# Editing a nanobody against PilT

The target is the twitching motility protein PilT from Bacteroidota.

Target sequence: MNGRFLLDTNAVIGLLSGNAALLQLLKGAKWIGISVIVELEFLSFPQLSDSDAKLFAQFKSRVETISLDSTNEDLLQNIVRIRQKSKIKLPDAIIAATAMNENAALVSNDVSFNRIDHLNLLTF

Starting nanobody, numbered sequentially rather than by an antibody scheme: EVQLVESGGGLVQAGGSLRLSCAASGSISDLNVMGWYRQAPGKQRVVVASILISGITYYSNSVKGRFTISRDNAKNTVYLQMNSLKPEDTAVYYCWLRQGLWENYWGQGTQVTVSS

Every structure and binding outcome here comes from computational prediction, and none has been measured.

## The CDR2 and CDR3 hydrogen bonds

Does Ser54Trp damage binding to the target? In the starting binder, Ser54 of CDR2 rests against target Leu48 and hydrogen-bonds to target Ser49 and Asp52.

It does: predicted binding suffers badly, and the candidate cannot be placed reliably on PilT. Tryptophan removes the serine hydroxyl and probably adds more bulk than this polar site can hold.

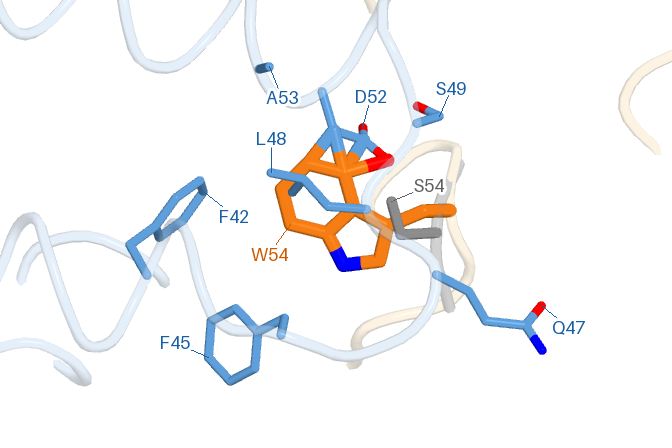
Ser54Trp is shown with the old side chain in gray, the new one in orange, and target residues including Leu48, Ser49 and Asp52 in blue. In every panel, a dashed line is a polar contact in that particular model; only those that persist from model to model count as bonds in the text.

Is Arg98Leu affinity-enhancing, affinity-reducing or neutral? The binder's Arg98, in CDR3, lies against target Leu16 and hydrogen-bonds to its backbone.

It is predicted to be strongly affinity-reducing, and no dependable complex emerges. Leucine is hydrophobic enough to touch target Leu16, but its side chain cannot donate a hydrogen bond, which is the likely cost.

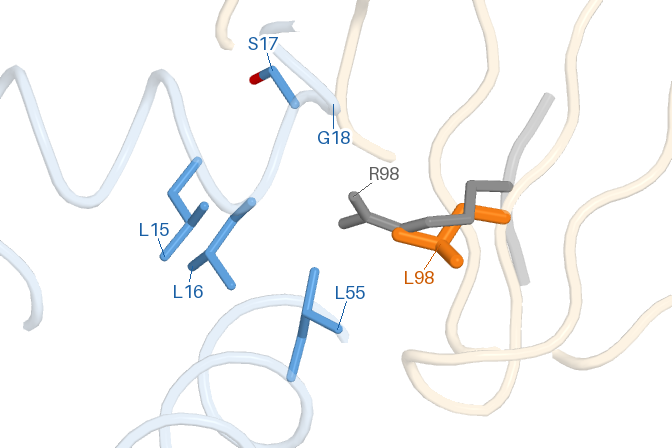
Arg98Leu appears beside target Leu15, Leu16, Ser17, Gly18 and Leu55.

Do Tyr58His and Arg98Ser together push affinity up or down? The binder's Tyr58, in CDR2, covers target Gly14, Ser17 and Phe124 and hydrogen-bonds to target Asn19, while its Arg98 reaches the backbone of target Leu16.

Predicted affinity goes far down, leaving the binding geometry uncertain. Histidine offers a smaller ring and serine is probably too short to reach the backbone, but their effects cannot be separated.

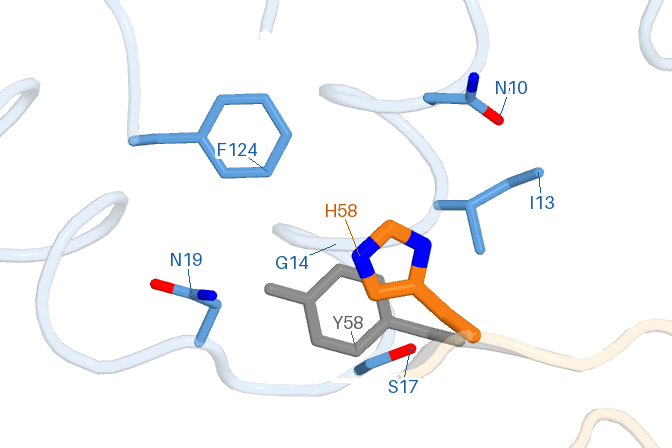
Tyr58His, overlaid on the earlier design's pose, is shown near target Gly14, Ser17, Asn19 and Phe124.

Does Ser50Thr harm binding? The binder's Ser50, in CDR2, sits against target Ser17 and shares a hydrogen bond with it.

It does: modelled binding is weaker, with no trustworthy placement. Threonine keeps a hydroxyl, so its extra methyl group may crowd the contact or turn that hydroxyl away. The starting design remains the current lead.

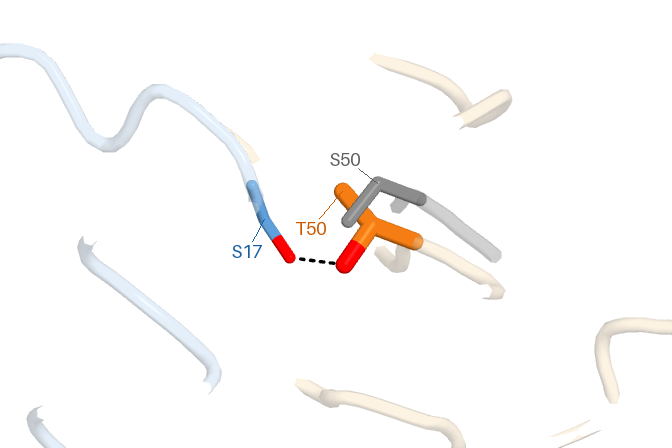
Ser50Thr is shown next to target Ser17.

Would you class Arg98Lys as affinity-enhancing, affinity-reducing or neutral? The edit replaces the binder arginine that touches target Leu16 and bonds to its backbone.

It is strongly affinity-enhancing in the prediction, and this candidate becomes the current lead. Lysine keeps both kinds of contact with target Leu16, while binder Trp96 loses its packing against target Gly18. The contacts alone do not explain so large a gain, though a compact amine may fit beside the backbone more easily than arginine's broad guanidinium group.

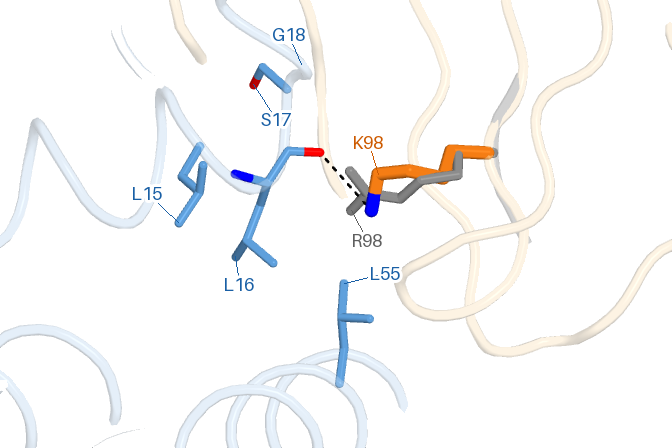
Arg98Lys is shown with target Leu16 and nearby Leu15, Ser17, Gly18 and Leu55.

## The loops facing target Ser49 to Phe59

Which way does Ser54Arg move affinity? In the current lead, Ser54 still touches target Leu48 and hydrogen-bonds to target Ser49 and Asp52.

Computed affinity drops steeply, and no convincing bound arrangement is found. A positive charge near target Asp52 looks attractive, but arginine is probably too long to reproduce the close bonds that serine makes.

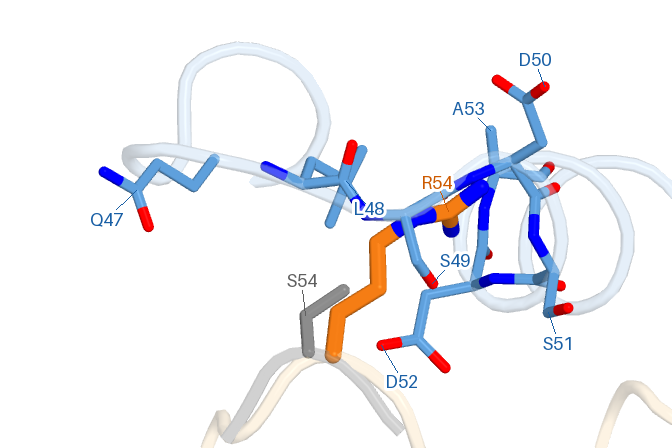
Ser54Arg is laid onto the earlier design's pose, alongside target Gln47 through Ala53.

Does Leu52Asp weaken binding? The binder's Leu52, in CDR2, nestles against target Phe42 and Asp52.

It does, severely, in the prediction, and the candidate has no reliable position on the target. The edit likely costs a hydrophobic contact with target Phe42 while bringing a negative charge close to the target's own aspartate.

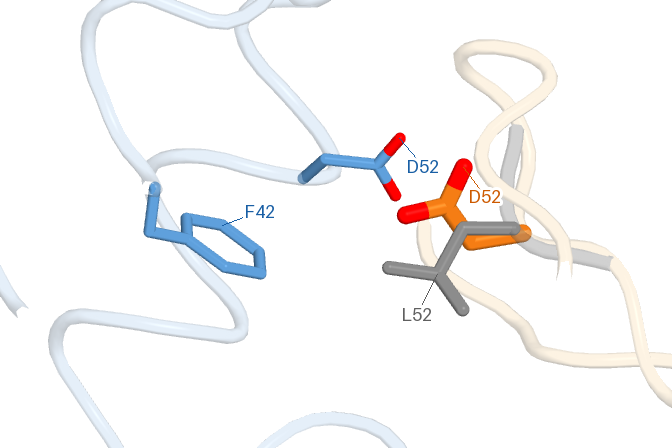
The binder's Leu52Asp, superimposed on the earlier pose, is shown with target Phe42 and Asp52.

Is the CDR3 pair Gly100Arg and Leu101Gly enhancing, reducing or neutral for affinity? Binder Gly100 only grazes target Leu55 and Gln58, whereas binder Leu101 leans on target Gln58 and Phe59.

The pair sharply reduces predicted affinity, and the complex is too uncertain to show new contacts. Arginine may crowd the target helix, and glycine at 101 gives up a packing side chain and may loosen the loop. Either could be responsible.

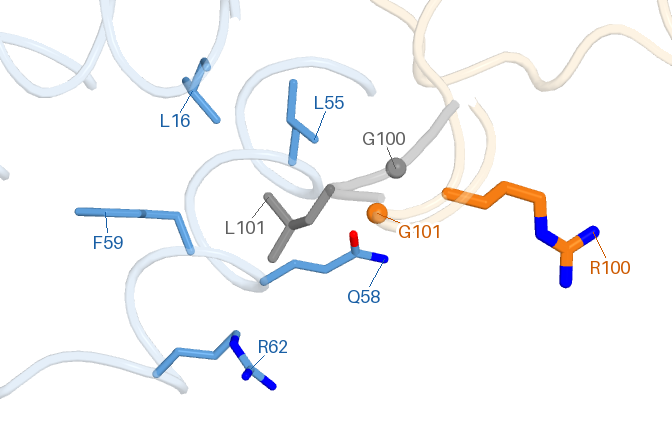
Gly100Arg and Leu101Gly are mapped onto the earlier pose near target Leu55, Gln58, Phe59 and Arg62.

Do you expect Ser54Tyr with Tyr58Leu to raise or lower affinity? Binder Ser54 bonds to target Ser49 and Asp52. Binder Tyr58 now lies over target Ile13, Gly14 and Ser17 and bonds to target Asn19.

They lower modelled affinity greatly, and no clear binding mode remains. Tyrosine is another bulky replacement at 54, so it may be enough to explain the loss, although leucine at 58 also lacks a side-chain group to bond with target Asn19.

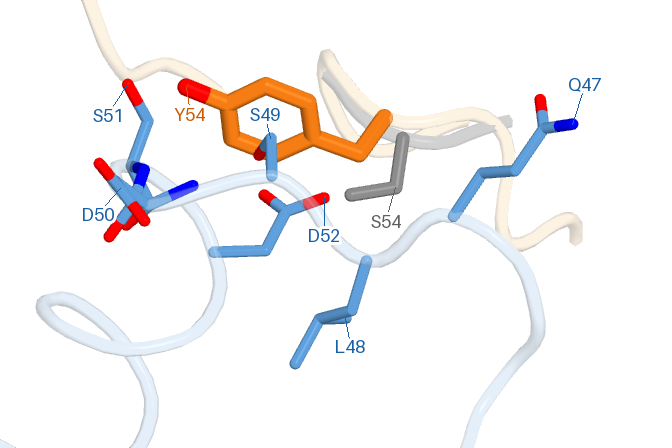
Ser54Tyr, placed on the earlier design's pose, is shown beside target Gln47 through Asp52.

Do Leu31Asn and Ile53Asn damage binding? The binder's Leu31, in CDR1, contacts target Ser51 and Lys54. Its Ile53, in CDR2, touches target Ser51 and uses its own backbone to bond to target Asp52.

They do: predicted binding suffers. Binder Asn31 keeps the contact with target Ser51, loses Lys54 and bonds to Gln58. Binder Asn53 keeps the backbone bond and adds hydrogen bonds to target Ser49 and Ser51. These new bonds may not repay the lost hydrophobic packing and the cost of stripping water from the amides.

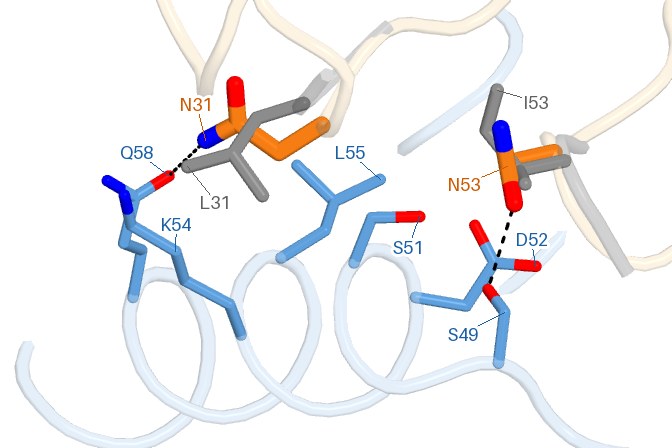
Leu31Asn and Ile53Asn appear with target Ser49, Ser51, Asp52, Lys54 and Gln58.

## Around target Leu16 and Ser17

How would you classify Lys98Phe: enhancing, reducing or neutral? The current lead's Lys98 rests on target Leu16 and hydrogen-bonds to its backbone.

It is heavily affinity-reducing by prediction, with no credible docked structure. Like leucine, phenylalanine has no side-chain donor, which supports the idea that this site needs a long, flexible residue with a positive, hydrogen-bonding tip.

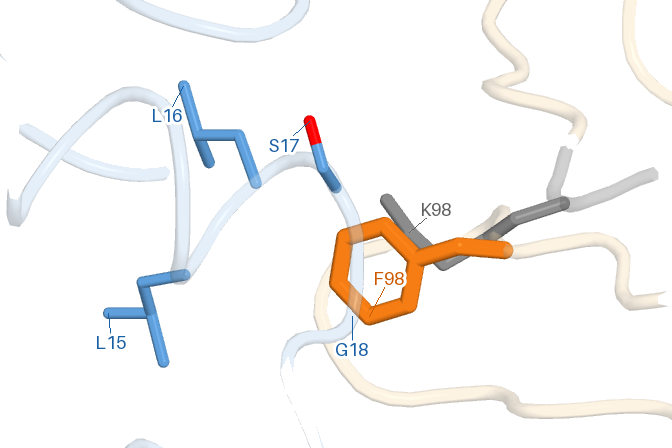
Lys98Phe is shown beside target Leu15 through Gly18.

Does Ser50Ile send affinity up or down? It replaces the binder serine that touches and hydrogen-bonds to target Ser17.

Expected affinity goes a long way down, and the nanobody's placement becomes unreliable. Isoleucine branches near the backbone as threonine does, but it is larger and has no hydroxyl. Together, these candidates suggest a tight space suited to a small polar side chain.

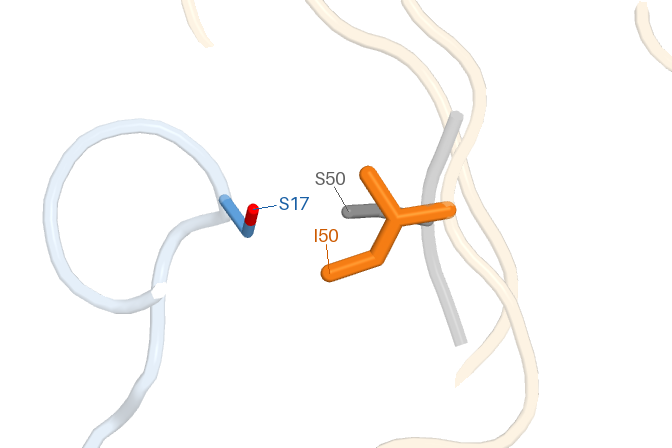
Ser50Ile appears with target Ser17.

Do Leu52Phe and Ile53Ser impair binding? Binder Leu52 contacts target Phe42 and Asp52, while binder Ile53 meets target Ser51 and bonds through its backbone to target Asp52.

They don't: predicted binding improves, and both edits join Lys98 in the current lead. Binder Phe52 spreads across target Ile13, Leu16, Asp52 and Leu55, though it lacks the Phe42 contact. Binder Ser53 keeps the backbone bond and adds side-chain bonds to target Ser49, Ser51 and Asp52. Elsewhere, binder Tyr58 gains packing with target Asn19, and binder Ser50 loses packing with target Ser17. Broader hydrophobic coverage and a well-placed hydroxyl may both help, but neither edit is tested alone.

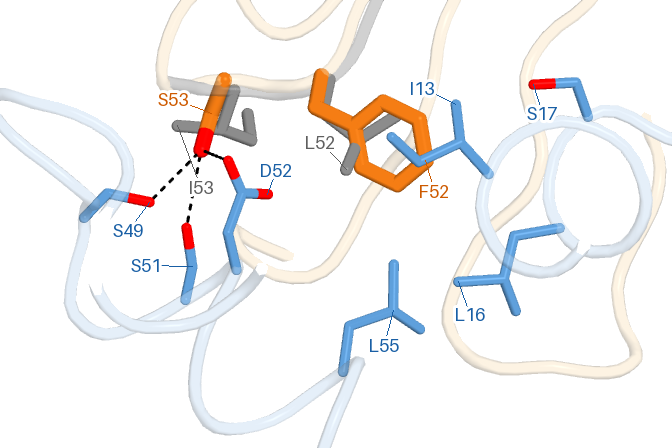
Leu52Phe and Ile53Ser are shown among target Ile13, Leu16, Ser49, Ser51, Asp52 and Leu55.

## Along the target's Ser51 to Arg62 helix

Are Ser54Pro and Leu101Ile together affinity-enhancing, affinity-reducing or neutral? Binder Ser54 bonds to target Ser49 and Asp52, using its backbone as well as its hydroxyl for the latter. Binder Leu101 lies against target Gln58 and Phe59.

They are strongly affinity-reducing in the model, which settles on no reliable complex. Proline has neither a hydroxyl nor a backbone NH, making it a plausible cause, but the changed branching at 101 may also contribute.

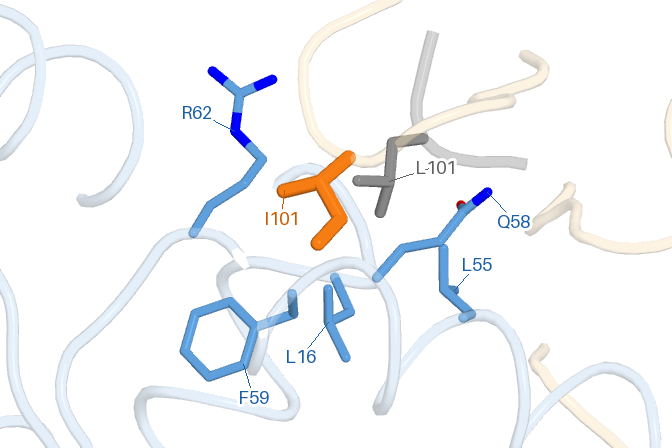
Leu101Ile is shown near target Leu16, Leu55, Gln58, Phe59 and Arg62.

Does Asp30Glu push affinity up or down? The binder's Asp30, in CDR1, hydrogen-bonds through its backbone to target Ser51.

Neither, it seems: predicted affinity is about the same, and the edit is not kept. Binder Glu30 only brushes target Ser51, while binder Leu101 gains contact with target Arg62. Since the original bond comes from the backbone, the length of the acidic side chain may matter little.

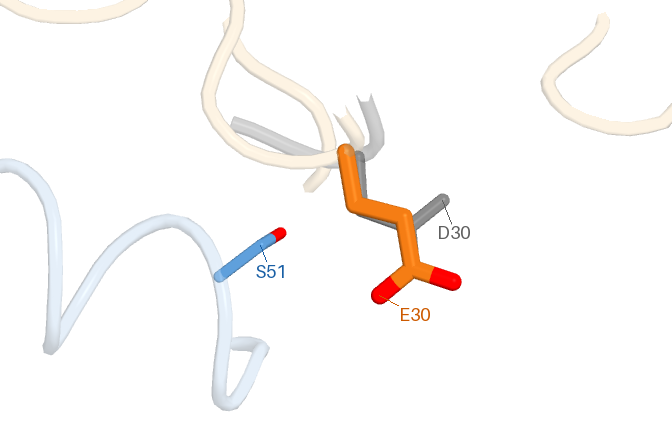
Asp30Glu appears beside target Ser51.

Does Val33Ile hurt binding? The binder's Val33, in CDR1, makes only glancing contact with target Leu55.

It doesn't: computed binding improves, and this candidate becomes the current lead. Binder Ile33 packs against target Leu16 and Leu55, and binder Phe52 now reaches target Phe42. The added carbon probably fills a small gap in the hydrophobic patch between the target's helices.

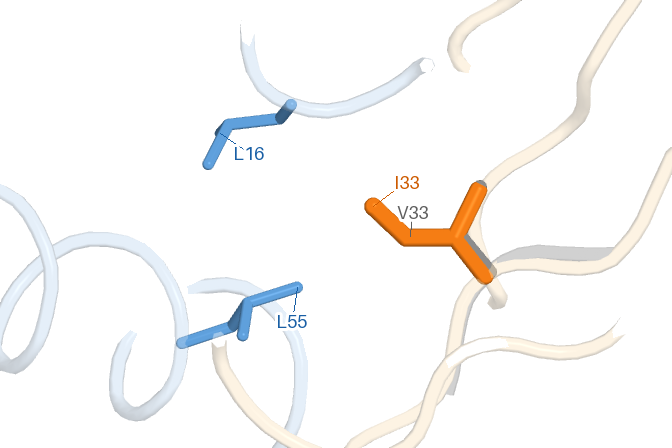
Val33Ile is shown with target Leu16 and Leu55.

## The hydrophobic patch and the rim

Would you call Phe52Met enhancing, reducing or neutral? The binder's Phe52 now contacts target Ile13, Leu16, Phe42, Asp52 and Leu55.

It is roughly neutral for predicted affinity, so phenylalanine stays. Methionine retains target Phe42, Asp52 and Leu55 but gives up Ile13 and Leu16, while binder Tyr58 regains a contact with target Ile13. A sizeable hydrophobic side chain seems sufficient here, even without a ring.

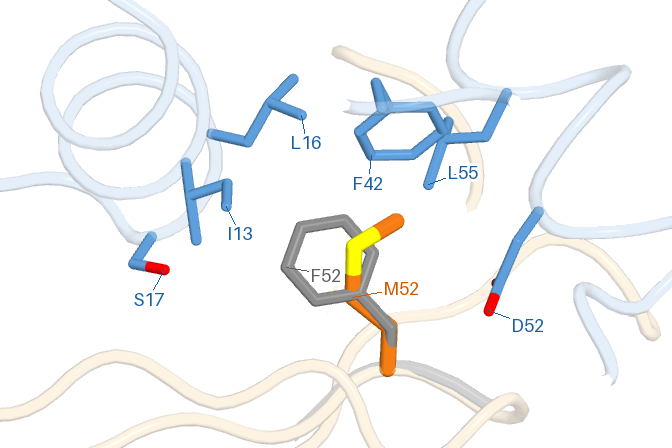
Phe52Met appears among target Ile13, Leu16, Phe42, Asp52 and Leu55.

In which direction does Trp102Gln shift affinity? The binder's Trp102, in CDR3, lies against target Arg62.

Modelled affinity hardly moves either way, and the current lead keeps tryptophan. Glutamine scarcely reaches target Arg62, which suggests that this outlying contact contributes little.

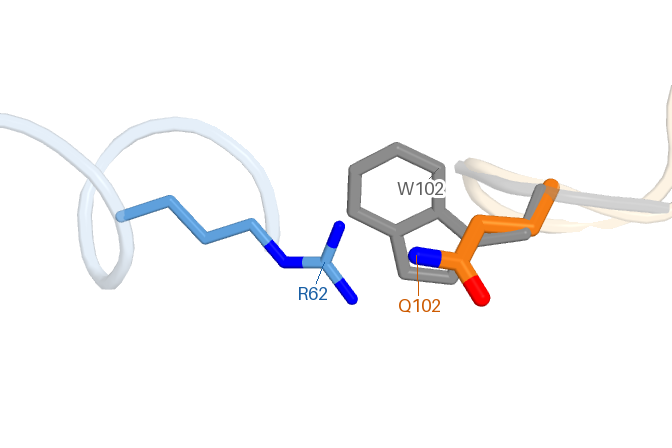
Trp102Gln is shown next to target Arg62.

Do Leu31Val and Ile56Phe damage binding? Binder Leu31 touches target Ser51 and Lys54, and binder Ile56, in CDR2, fits against target Ile13, Phe42 and Phe45.

They do: predicted binding declines, and neither edit is kept. Binder Val31 has only a faint contact with target Ser51, while binder Phe56 keeps isoleucine's partners. Binder Asn32 gains bonds to target Ser51 and Asp52 and packing with target Leu55. However, binder Asp30 and Lys98 lose their bonds to target Ser51 and Leu16, respectively, and binder Phe52 parts from target Phe42. The shorter side chain, the larger ring or both may shift how the nanobody sits.

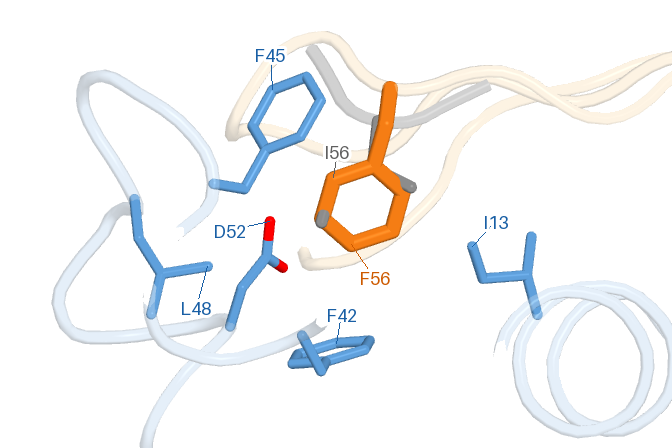
Ile56Phe is shown with target Ile13, Phe42, Phe45, Leu48 and Asp52.

## The whole interface

The best design carries Val33Ile, Leu52Phe, Ile53Ser and Arg98Lys. It is predicted to bind far better than the starting nanobody, and its interface is modelled with confidence.

Final sequence: EVQLVESGGGLVQAGGSLRLSCAASGSISDLNIMGWYRQAPGKQRVVVASIFSSGITYYSNSVKGRFTISRDNAKNTVYLQMNSLKPEDTAVYYCWLKQGLWENYWGQGTQVTVSS

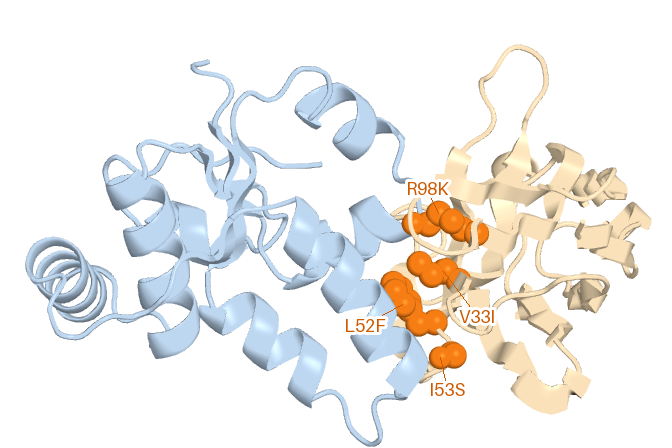
The final complex shows the target in pale blue and the binder in pale orange, with the side chains changed from the start as orange spheres.

The predictions favor a binder that covers the target's hydrophobic patch of Ile13, Leu16, Phe42, Phe45 and Leu55. Isoleucines at binder positions 33 and 56 serve this purpose, along with phenylalanine or methionine at 52. Aspartate at 52 is strongly disfavored.

Around that patch, they favor hydrogen-bonding side chains of closely matched size. Binder Ser54 suits the turn from target Ser49 to Asp52, as does binder Ser53, though its benefit is seen only together with Phe52. Binder Ser50 suits target Ser17. At binder position 98, lysine is the preferred partner for the backbone of target Leu16, well ahead of arginine.

The binder's Leu31, Tyr58, Gly100 and Leu101 are sensible to keep, but the evidence for them, as for Ile56, comes only from paired edits. Binder positions 30 and 102 each tolerate the replacement tried. The predictions argue against bulk at 54, branching at 50 and hydrophobic residues at 98, and against assuming that extra hydrogen bonds will make up for lost packing.